Target, fungal eukaryotic translation initiation factor 5A: MADNENNDAQHEHTFESADAGASTTYPMQCSALRKNGHVVIKNRPCKIVEMSTSKTGKHGHAKVHMVAIDIFTGKKLEDLSPSTHNMDVPNVARREYQLLDITDDGFLSLMSDDGTTKDDVKVPDGEPGDKITKLFTEEGKDTNVIVLTAMGEEAAIDAKEAPKS

Starting minibinder: FEWLDGLSPDQLYERAVDLNQALVENGRQTGGGRAARRERRERRLALMELFMAVRRRVRGNPEARRRFLRYFRRERRRQERERQ

Co-folded model of the target and the binder:
């Protein structure tokens, strides 16, 4: 099914299909999840911020209560699952790019340190976008942008002054 | 890089293009042991430092900026095709 989008003209589909053997998620027992790790809840990639375990019933069936934050939207999500249940864990990629410019239509012109470019990431709403604008536009600093990719979604989530070489 | 302050917008644009191409070419080189990897890393850092200095000056000129962004969009598409 995903293979019908695997053509050379679409760079992300071409590379994602070449990486189709590497899933966007992988399974892990609920008991193996840890605070600050990642988990999929309601088809959203989330970072776990709280975990607690309780036993329900006389047979020692442990349940794990998780509170997690959607890594893109910031919304709080919760899950209660048996400790032996397999949960999906998203593969989360975090990349840092040099910011070259912000286009008039609100996109980030980004470059990797090997000279490859990326221009399909929007200036994010809220604090991350404000930080990018402050560093790059207002203060005129060389700025690096932090981009997260998970489960087919991609967004700029932070910025910092570029390190001096 | 104060000598960059004397360059015209066309010269700044041409310098940025040359530096981007040098970064790409340097990144294509592989192998050669520890000394060669160190040289490539040092060259990459030097090229990037100069490139960012040029970019800062390009940003201050609307015509140079527009040409620069157009070039990078075109080059990104070309690089993606070559990556197979």
């Amino acid at each position: 099914m995903a293979d019908n989008e695997n053509n050379d003209a679409q760079h992300e589909h071409t590379f994602e299909s070449a990486d189709a053997g590497a899933s966007t998620t992988y399974p892990m027992q609920c008991s193996a999840l840890r605070k600050n790790g990642h988990v999929v809840i309601k088809n959203r990639p989330c970072k776990i911020v709280e975990m607690s375990t309780s036993k329900t019933g006389k047979h020692g069936h442990a349940k794990v209560h998780m509170v997690a934050i959607d890594i893109f939207t910031g919304k709080k999500l919760e899950d209660l699952s048996p400790s032996t249940h397999n949960m999906d864990v998203p593969n989360v990629a975090r990349r840092e790019y040099q910011l070259l410019d912000i286009t008039d239509d609100g996109f980030l012109s980004l470059m990797s340190d090997d000279g490859t470019t990326k221009d399909d990431v929007k200036v994010p709403d809220g604090e991350p976008g404000d930080k990018i604008t402050k560093l790059f536009t207002e203060e005129g600093k060389d700025t690096n942008v932090i981009v997260l990719t998970a489960m087919g979604e991609e967004a700029a989530i932070d910025a910092k002054e570029a390190p001096k070489s | 890089f104060e000598w960059l302050d004397g360059l015209s917008p066309d010269q700044l644009y041409e310098r940025a293009v040359d530096l981007n191409q040098a970064l790409v070419e340097n990144g294509r080189q592989t192998g050669g042991g520890r000394a060669a990897r160190r040289e490539r890393r040092e060259r990459r850092l030097a090229l990037m430092e100069l490139f960012m200095a040029v970019r800062r000056r390009v940003r201050g000129n609307p015509e140079a900026r527009r040409r620069f962004l157009r070039y990078f969009r075109r080059e990104r598409r070309r690089q993606e095709r070559e990556r197979q």

All structures and changes in binding described here were predicted by computer, and none was measured experimentally.

## Mutant 1: R76T

R76T was predicted to be harmful, so the starting design remained the running best. On binder helix 4, R76 had lain against target D119 and formed a salt bridge with it. Threonine is short and uncharged, and losing that pairing may have been the cost in this sequence background. The mutant could not be placed reliably on the target, which left the contacts of T76 unknown.

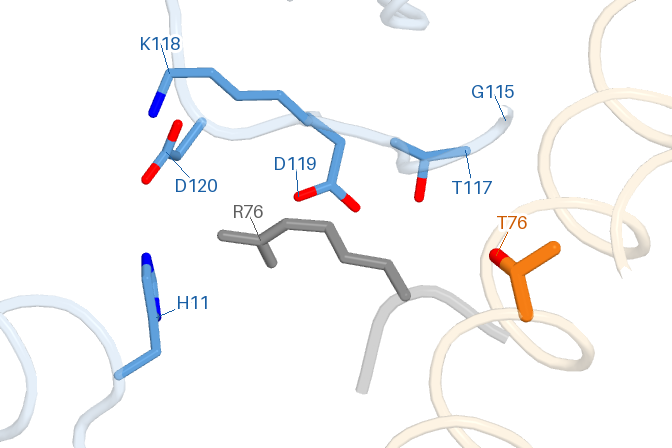
Binder R76T laid onto the earlier pose near target T117, K118 and D119, with the old side chain gray, the new one orange and target residues blue. Throughout, dashed lines are the polar contacts of just the one model drawn; only those that persist from model to model count as bonds in the text.

## Mutant 2: E49Y + E80H

With E49Y + E80H, predicted binding was weaker, and neither substitution was kept. E49 on binder helix 3 had only grazed target S165, while E80 on helix 4 had no lasting partner. Both substitutions removed a negative charge and added a ring, but the sparse original contacts and the mutant's uncertain placement did not explain the decline.

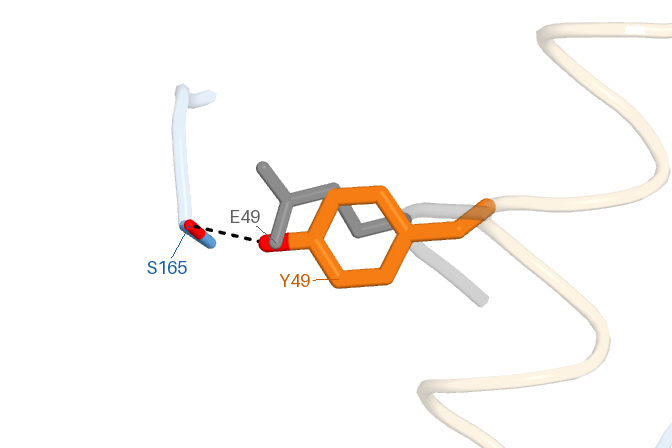
Binder E49Y beside target S165.

## Mutant 3: L23K + R55K + F72Y + E80L

L23K + R55K + F72Y + E80L weakened predicted binding and was dropped. L23 on binder helix 2 had brushed target M111 and the D113–G115 loop. Binder R55 on helix 3 had rested on target L100 and paired with D142, and binder F72 on helix 4 had met target T117.

No dependable arrangement emerged for the mutant. A charge near target M111, a shorter reach toward D142 or an extra hydroxyl against T117 could each have been unfavorable, but their effects could not be separated from one another or from E80L.

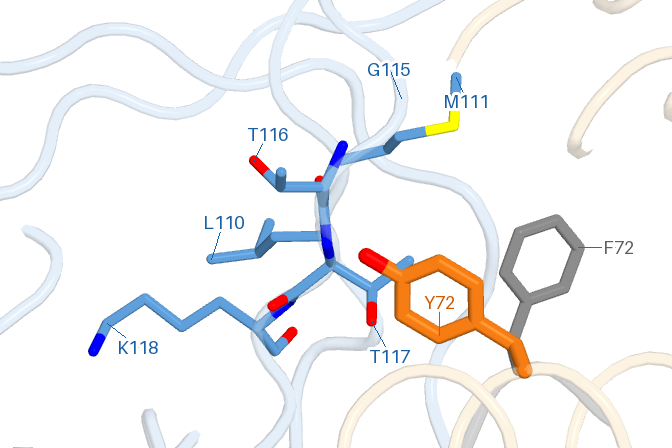
Binder F72Y overlaid on the earlier pose near target L110, M111 and T117.

## Mutant 4: R41E + R76K

R41E + R76K was predicted to be helpful and became the running best. Binder K76 preserved the packing and salt bridge with target D119, as expected of another long, positive side chain. Position 41 on binder helix 3 had no consistent target contact before or after. Elsewhere, binder R55 gained a hydrogen bond to the backbone of target L100. This comparison alone did not show which substitution mattered.

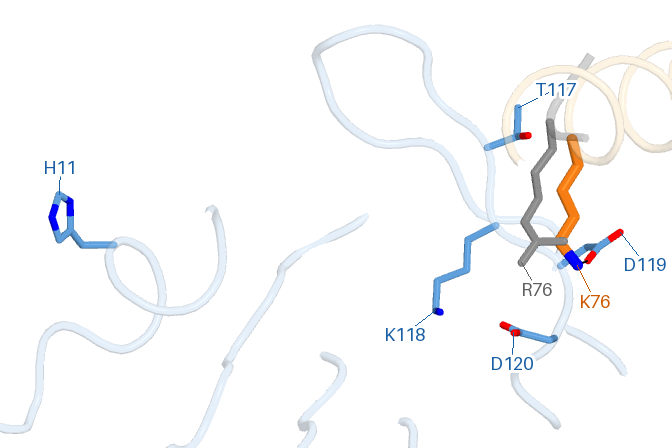
Binder R76K near target T117, K118, D119 and D120.

## Mutant 5: R59P + R83K

After R59P + R83K, predicted binding was much weaker, and the running best stood. R59 on binder helix 3 had leaned on target F136 and hydrogen-bonded to its backbone, whereas binder R83 on helix 4 had no regular contact. Proline cannot donate that bond and tends to disrupt helices, making it the likelier cause. However, it was not tested alone, and the modelled complex was too uncertain to inspect.

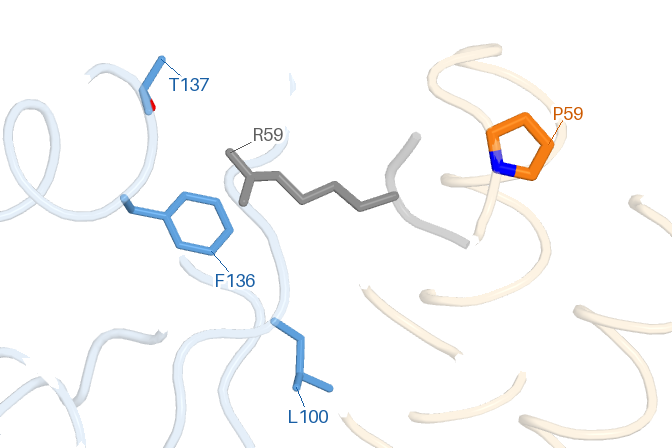
Binder R59P superimposed on the earlier pose near target L100, F136 and T137.

## Mutant 6: R44N + R65M + L69K + Q79T

The combination R44N + R65M + L69K + Q79T was predicted to be very harmful and was discarded. R44 on binder helix 3 had formed a salt bridge with target D113. On binder helix 4, R65 had paired with target D101 and bonded to the I102 backbone, and L69 had also touched target D101. Binder Q79 had contacted target T116 and the T117 backbone.

The mutant had no trustworthy placement. Removing arginines from separate acidic parts of the target offered a plausible explanation, though no single substitution could be blamed.

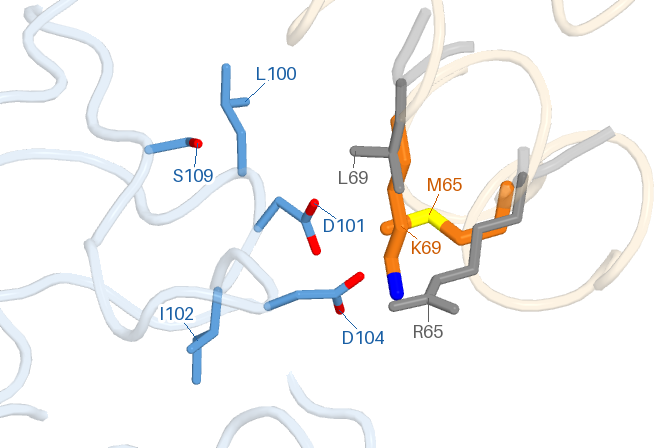
Binder R65M + L69K near target D101, I102 and D104.

## Mutant 7: Q79N

Q79N was predicted to be harmless but brought no gain, so it was not retained. Asparagine keeps the amide on a shorter side chain, and binder N79 no longer held the packing against target T116 or the hydrogen bond to the T117 backbone. Those contacts therefore seemed dispensable in this design.

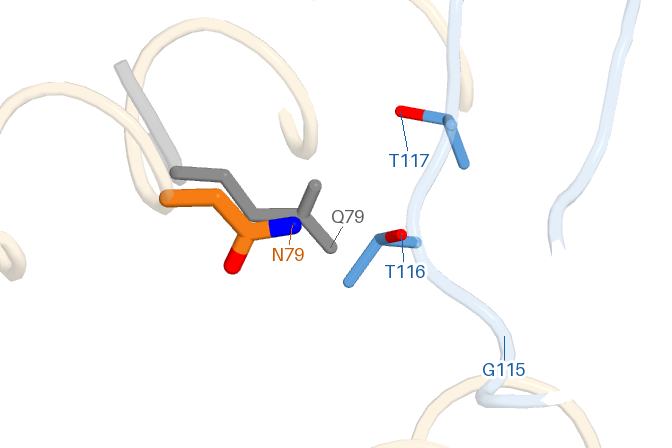
Binder Q79N beside target G115, T116 and T117.

## Mutant 8: R59L + R65Y

R59L + R65Y made predicted binding far weaker and was set aside. These binder arginines had supplied hydrogen bonds to the backbones of target F136 and I102, plus the salt bridge to D101. Neither replacement is positively charged, and the new contacts could not be established. Since leucine suits helices, the result suggested that lost arginine interactions could be costly even without a proline.

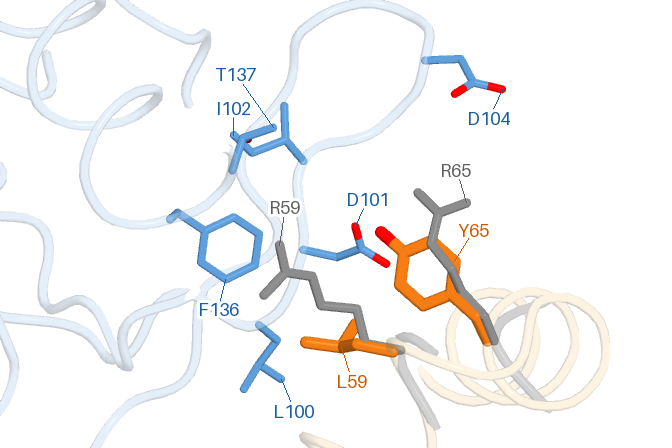
Binder R59L + R65Y laid onto the earlier pose near target D101, I102 and F136.

## Mutant 9: R65M + F68Y + L69K + F72S

For R65M + F68Y + L69K + F72S, predicted binding was much weaker, leaving the running best unchanged. All four positions lay on binder helix 4. R65 and L69 had engaged target D101, binder F68 had lightly touched target L100, and binder F72 had covered target L100 and T117.

How this mutant would sit was unresolved. It shared R65M + L69K with mutant 6, which cast suspicion on that pair, although exchanging a large ring for serine probably removed useful packing too.

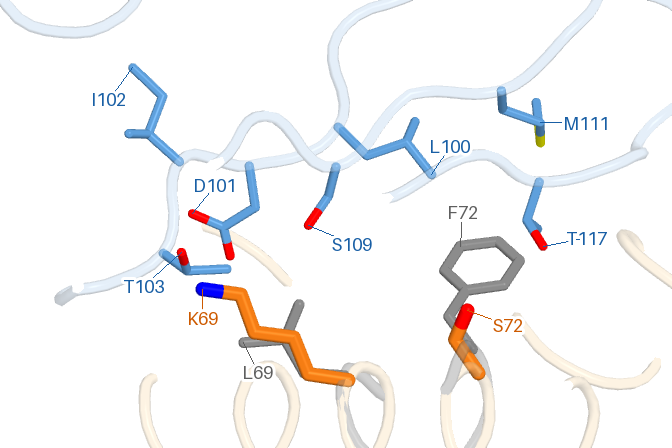
Binder L69K + F72S overlaid on the earlier pose near target L100, D101 and T117.

## Mutant 10: K76T

K76T gave much stronger predicted binding and became the running best. Binder T76 gave up the salt bridge to target D119 but still touched that residue. It also nestled against target T117 and hydrogen-bonded with it, including through backbone, so a compact hydroxyl side chain apparently suited this strand. Binder E49 lost its contact with target S165, and binder R55 its bond to the target L100 backbone.

The same threonine had been predicted to be harmful in mutant 1, which differed from this design only in having R41 instead of E41. R41E therefore mattered when T76 was present, despite making no steady target contact. The contacts did not reveal why.

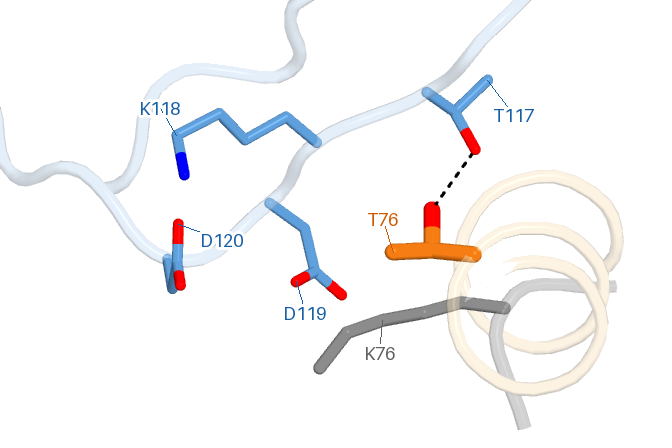
Binder K76T near target T117, K118 and D119.

## Mutant 11: E14N + G60K

E14N + G60K left predicted binding about the same and was not carried forward. Neither binder position, 14 on helix 2 or 60 on helix 3, engaged the target consistently in either form. Binder R59 traded its bond to the target F136 backbone for a salt bridge with D101, binder R55 gained packing on target F136, and binder T76 lost its backbone hydrogen bond with target T117. These shifts may have balanced out.

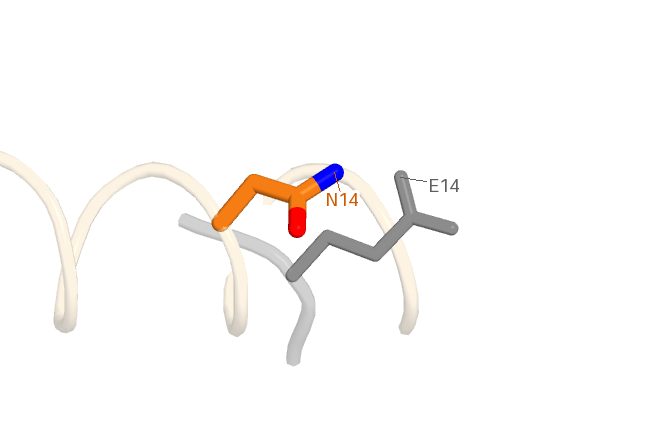
Binder E14N, with no target residue close enough to be drawn.

## Mutant 12: N20H + R55I + G60K + R83Q

N20H + R55I + G60K + R83Q was predicted to be helpful, and all four entered the running best. On binder helix 2, H20 kept the asparagine's hydrogen bond to the target G115 backbone and added packing against G115 and T117. Binder I55 stayed on target L100 without the salt bridge to D142. Binder K60 and Q83 had no persistent contacts, though R83 had skimmed target T116.

Binder M52 now also reached target L100, while binder R59 moved its hydrogen bond from the backbone of target F136 to that of L100 and lay against D101. Binder R65 lost its packing on target D101, and binder T76 its backbone bond with target T117. The histidine ring and a more nonpolar surround for target L100 were plausible sources of the gain, but neither was isolated.

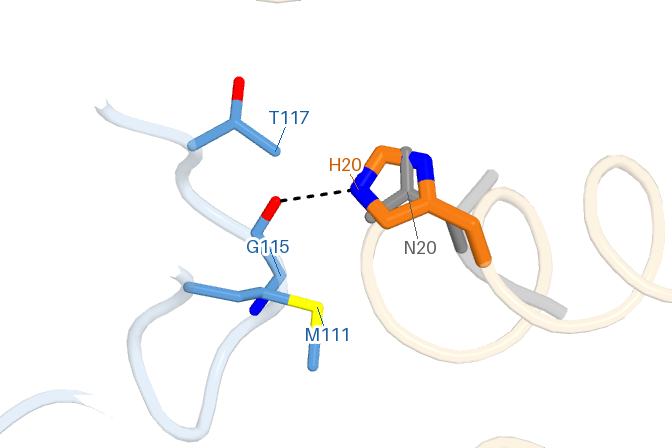
Binder N20H near target M111, G115 and T117.

## Mutant 13: R44E + F51A + I55R + R59E

With R44E + F51A + I55R + R59E, predicted binding was far weaker, and the set was rejected. No reliable complex was obtained. Judging from the earlier contacts, the glutamates would have faced target D113 and D101, inviting repulsion, and alanine removed the binder ring that had covered target L100 and M111. I55R restored an arginine tolerated beside target L100 in earlier designs, so it seemed the least likely main cause.

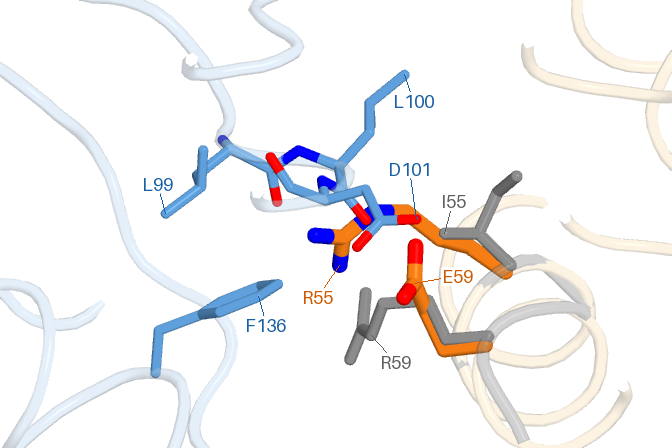
Binder I55R + R59E superimposed on the earlier pose near target L100, D101 and F136.

## Mutant 14: V24M

V24M was predicted to be neutral, and valine stayed. On binder helix 2, both side chains rested against target G115, so the longer methionine found no new partner. Binder Q79 lost a hydrogen bond to the target G115 backbone, consistent with the earlier tolerance at position 79.

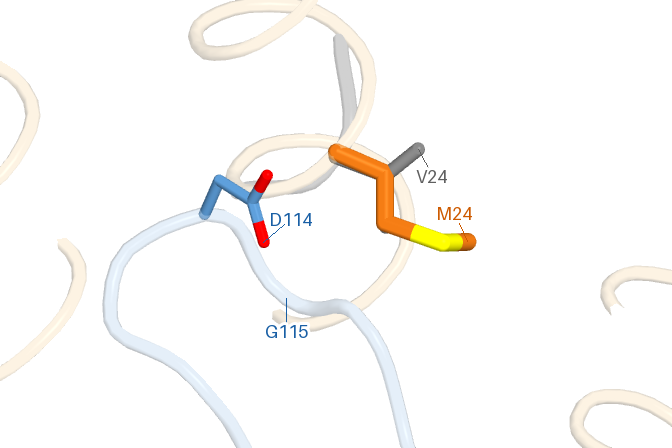
Binder V24M beside target D114 and G115.

## Mutant 15: L45E + T76N

L45E + T76N made little difference to predicted binding and was not adopted. On binder helix 3, E45 just reached target S165, where leucine had made no stable contact. Binder N76 hydrogen-bonded to target T117, including its backbone, and still touched D119, suggesting that another small polar residue could serve here. Packing on target T117 was lost from binder positions 20 and 76, while binder R65 regained packing on target D101.

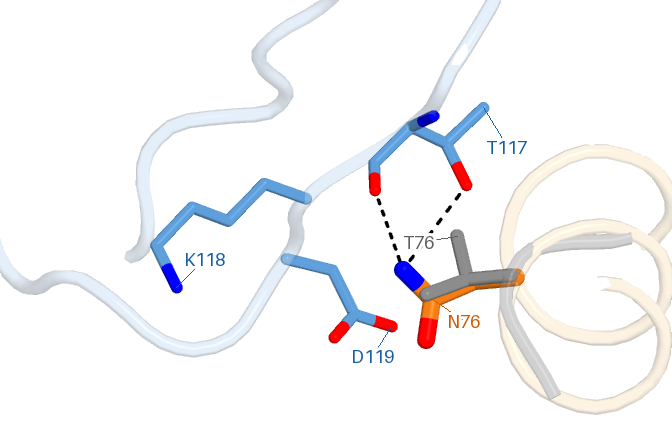
Binder T76N near target T117, K118 and D119.

## Overall best and target preferences

Mutant 12 ranked highest, with much stronger predicted binding than the start, from which it differed by N20H + R41E + R55I + G60K + R76T + R83Q.

Final sequence: FEWLDGLSPDQLYERAVDLHQALVENGRQTGGGRAARREREERRLALMELFMAVIRRVRKNPEARRRFLRYFRRETRRQEREQQ

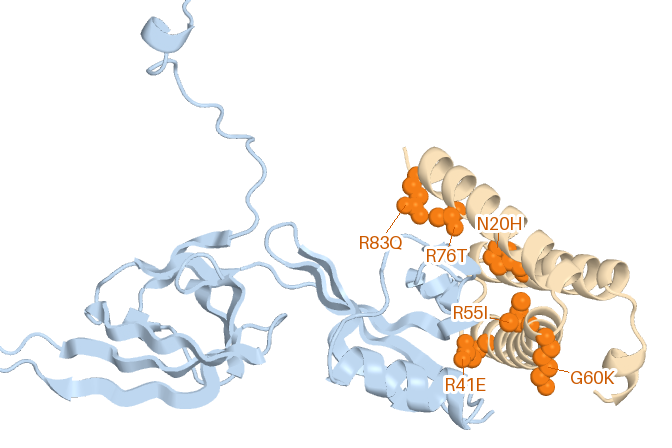
The whole final complex, with the target pale blue, the binder pale orange and side chains that differ from the start as orange spheres.

The predictions favored a nonpolar center, with binder L23, M48, F51, M52, I55 and F72 covering target L100 and M111. Around it, binder arginines met target acids: R44 at D113, R56 at D142, R59 at D101, R65 at D101 and D104, and R77 at D119. Near target G115 and T117, they favored hydrogen-bonding side chains, namely binder H20 and a small polar residue at 76, with threonine helpful only alongside binder E41.

Binder positions 14, 24, 45 and 79 tolerated the substitutions in the neutral mutants. The predictions argued against proline within helix 3, acids facing the target's aspartates, shrinking binder F51 or F72, and replacing binder R44, R59 or R65, although each of these warnings came from combined substitutions.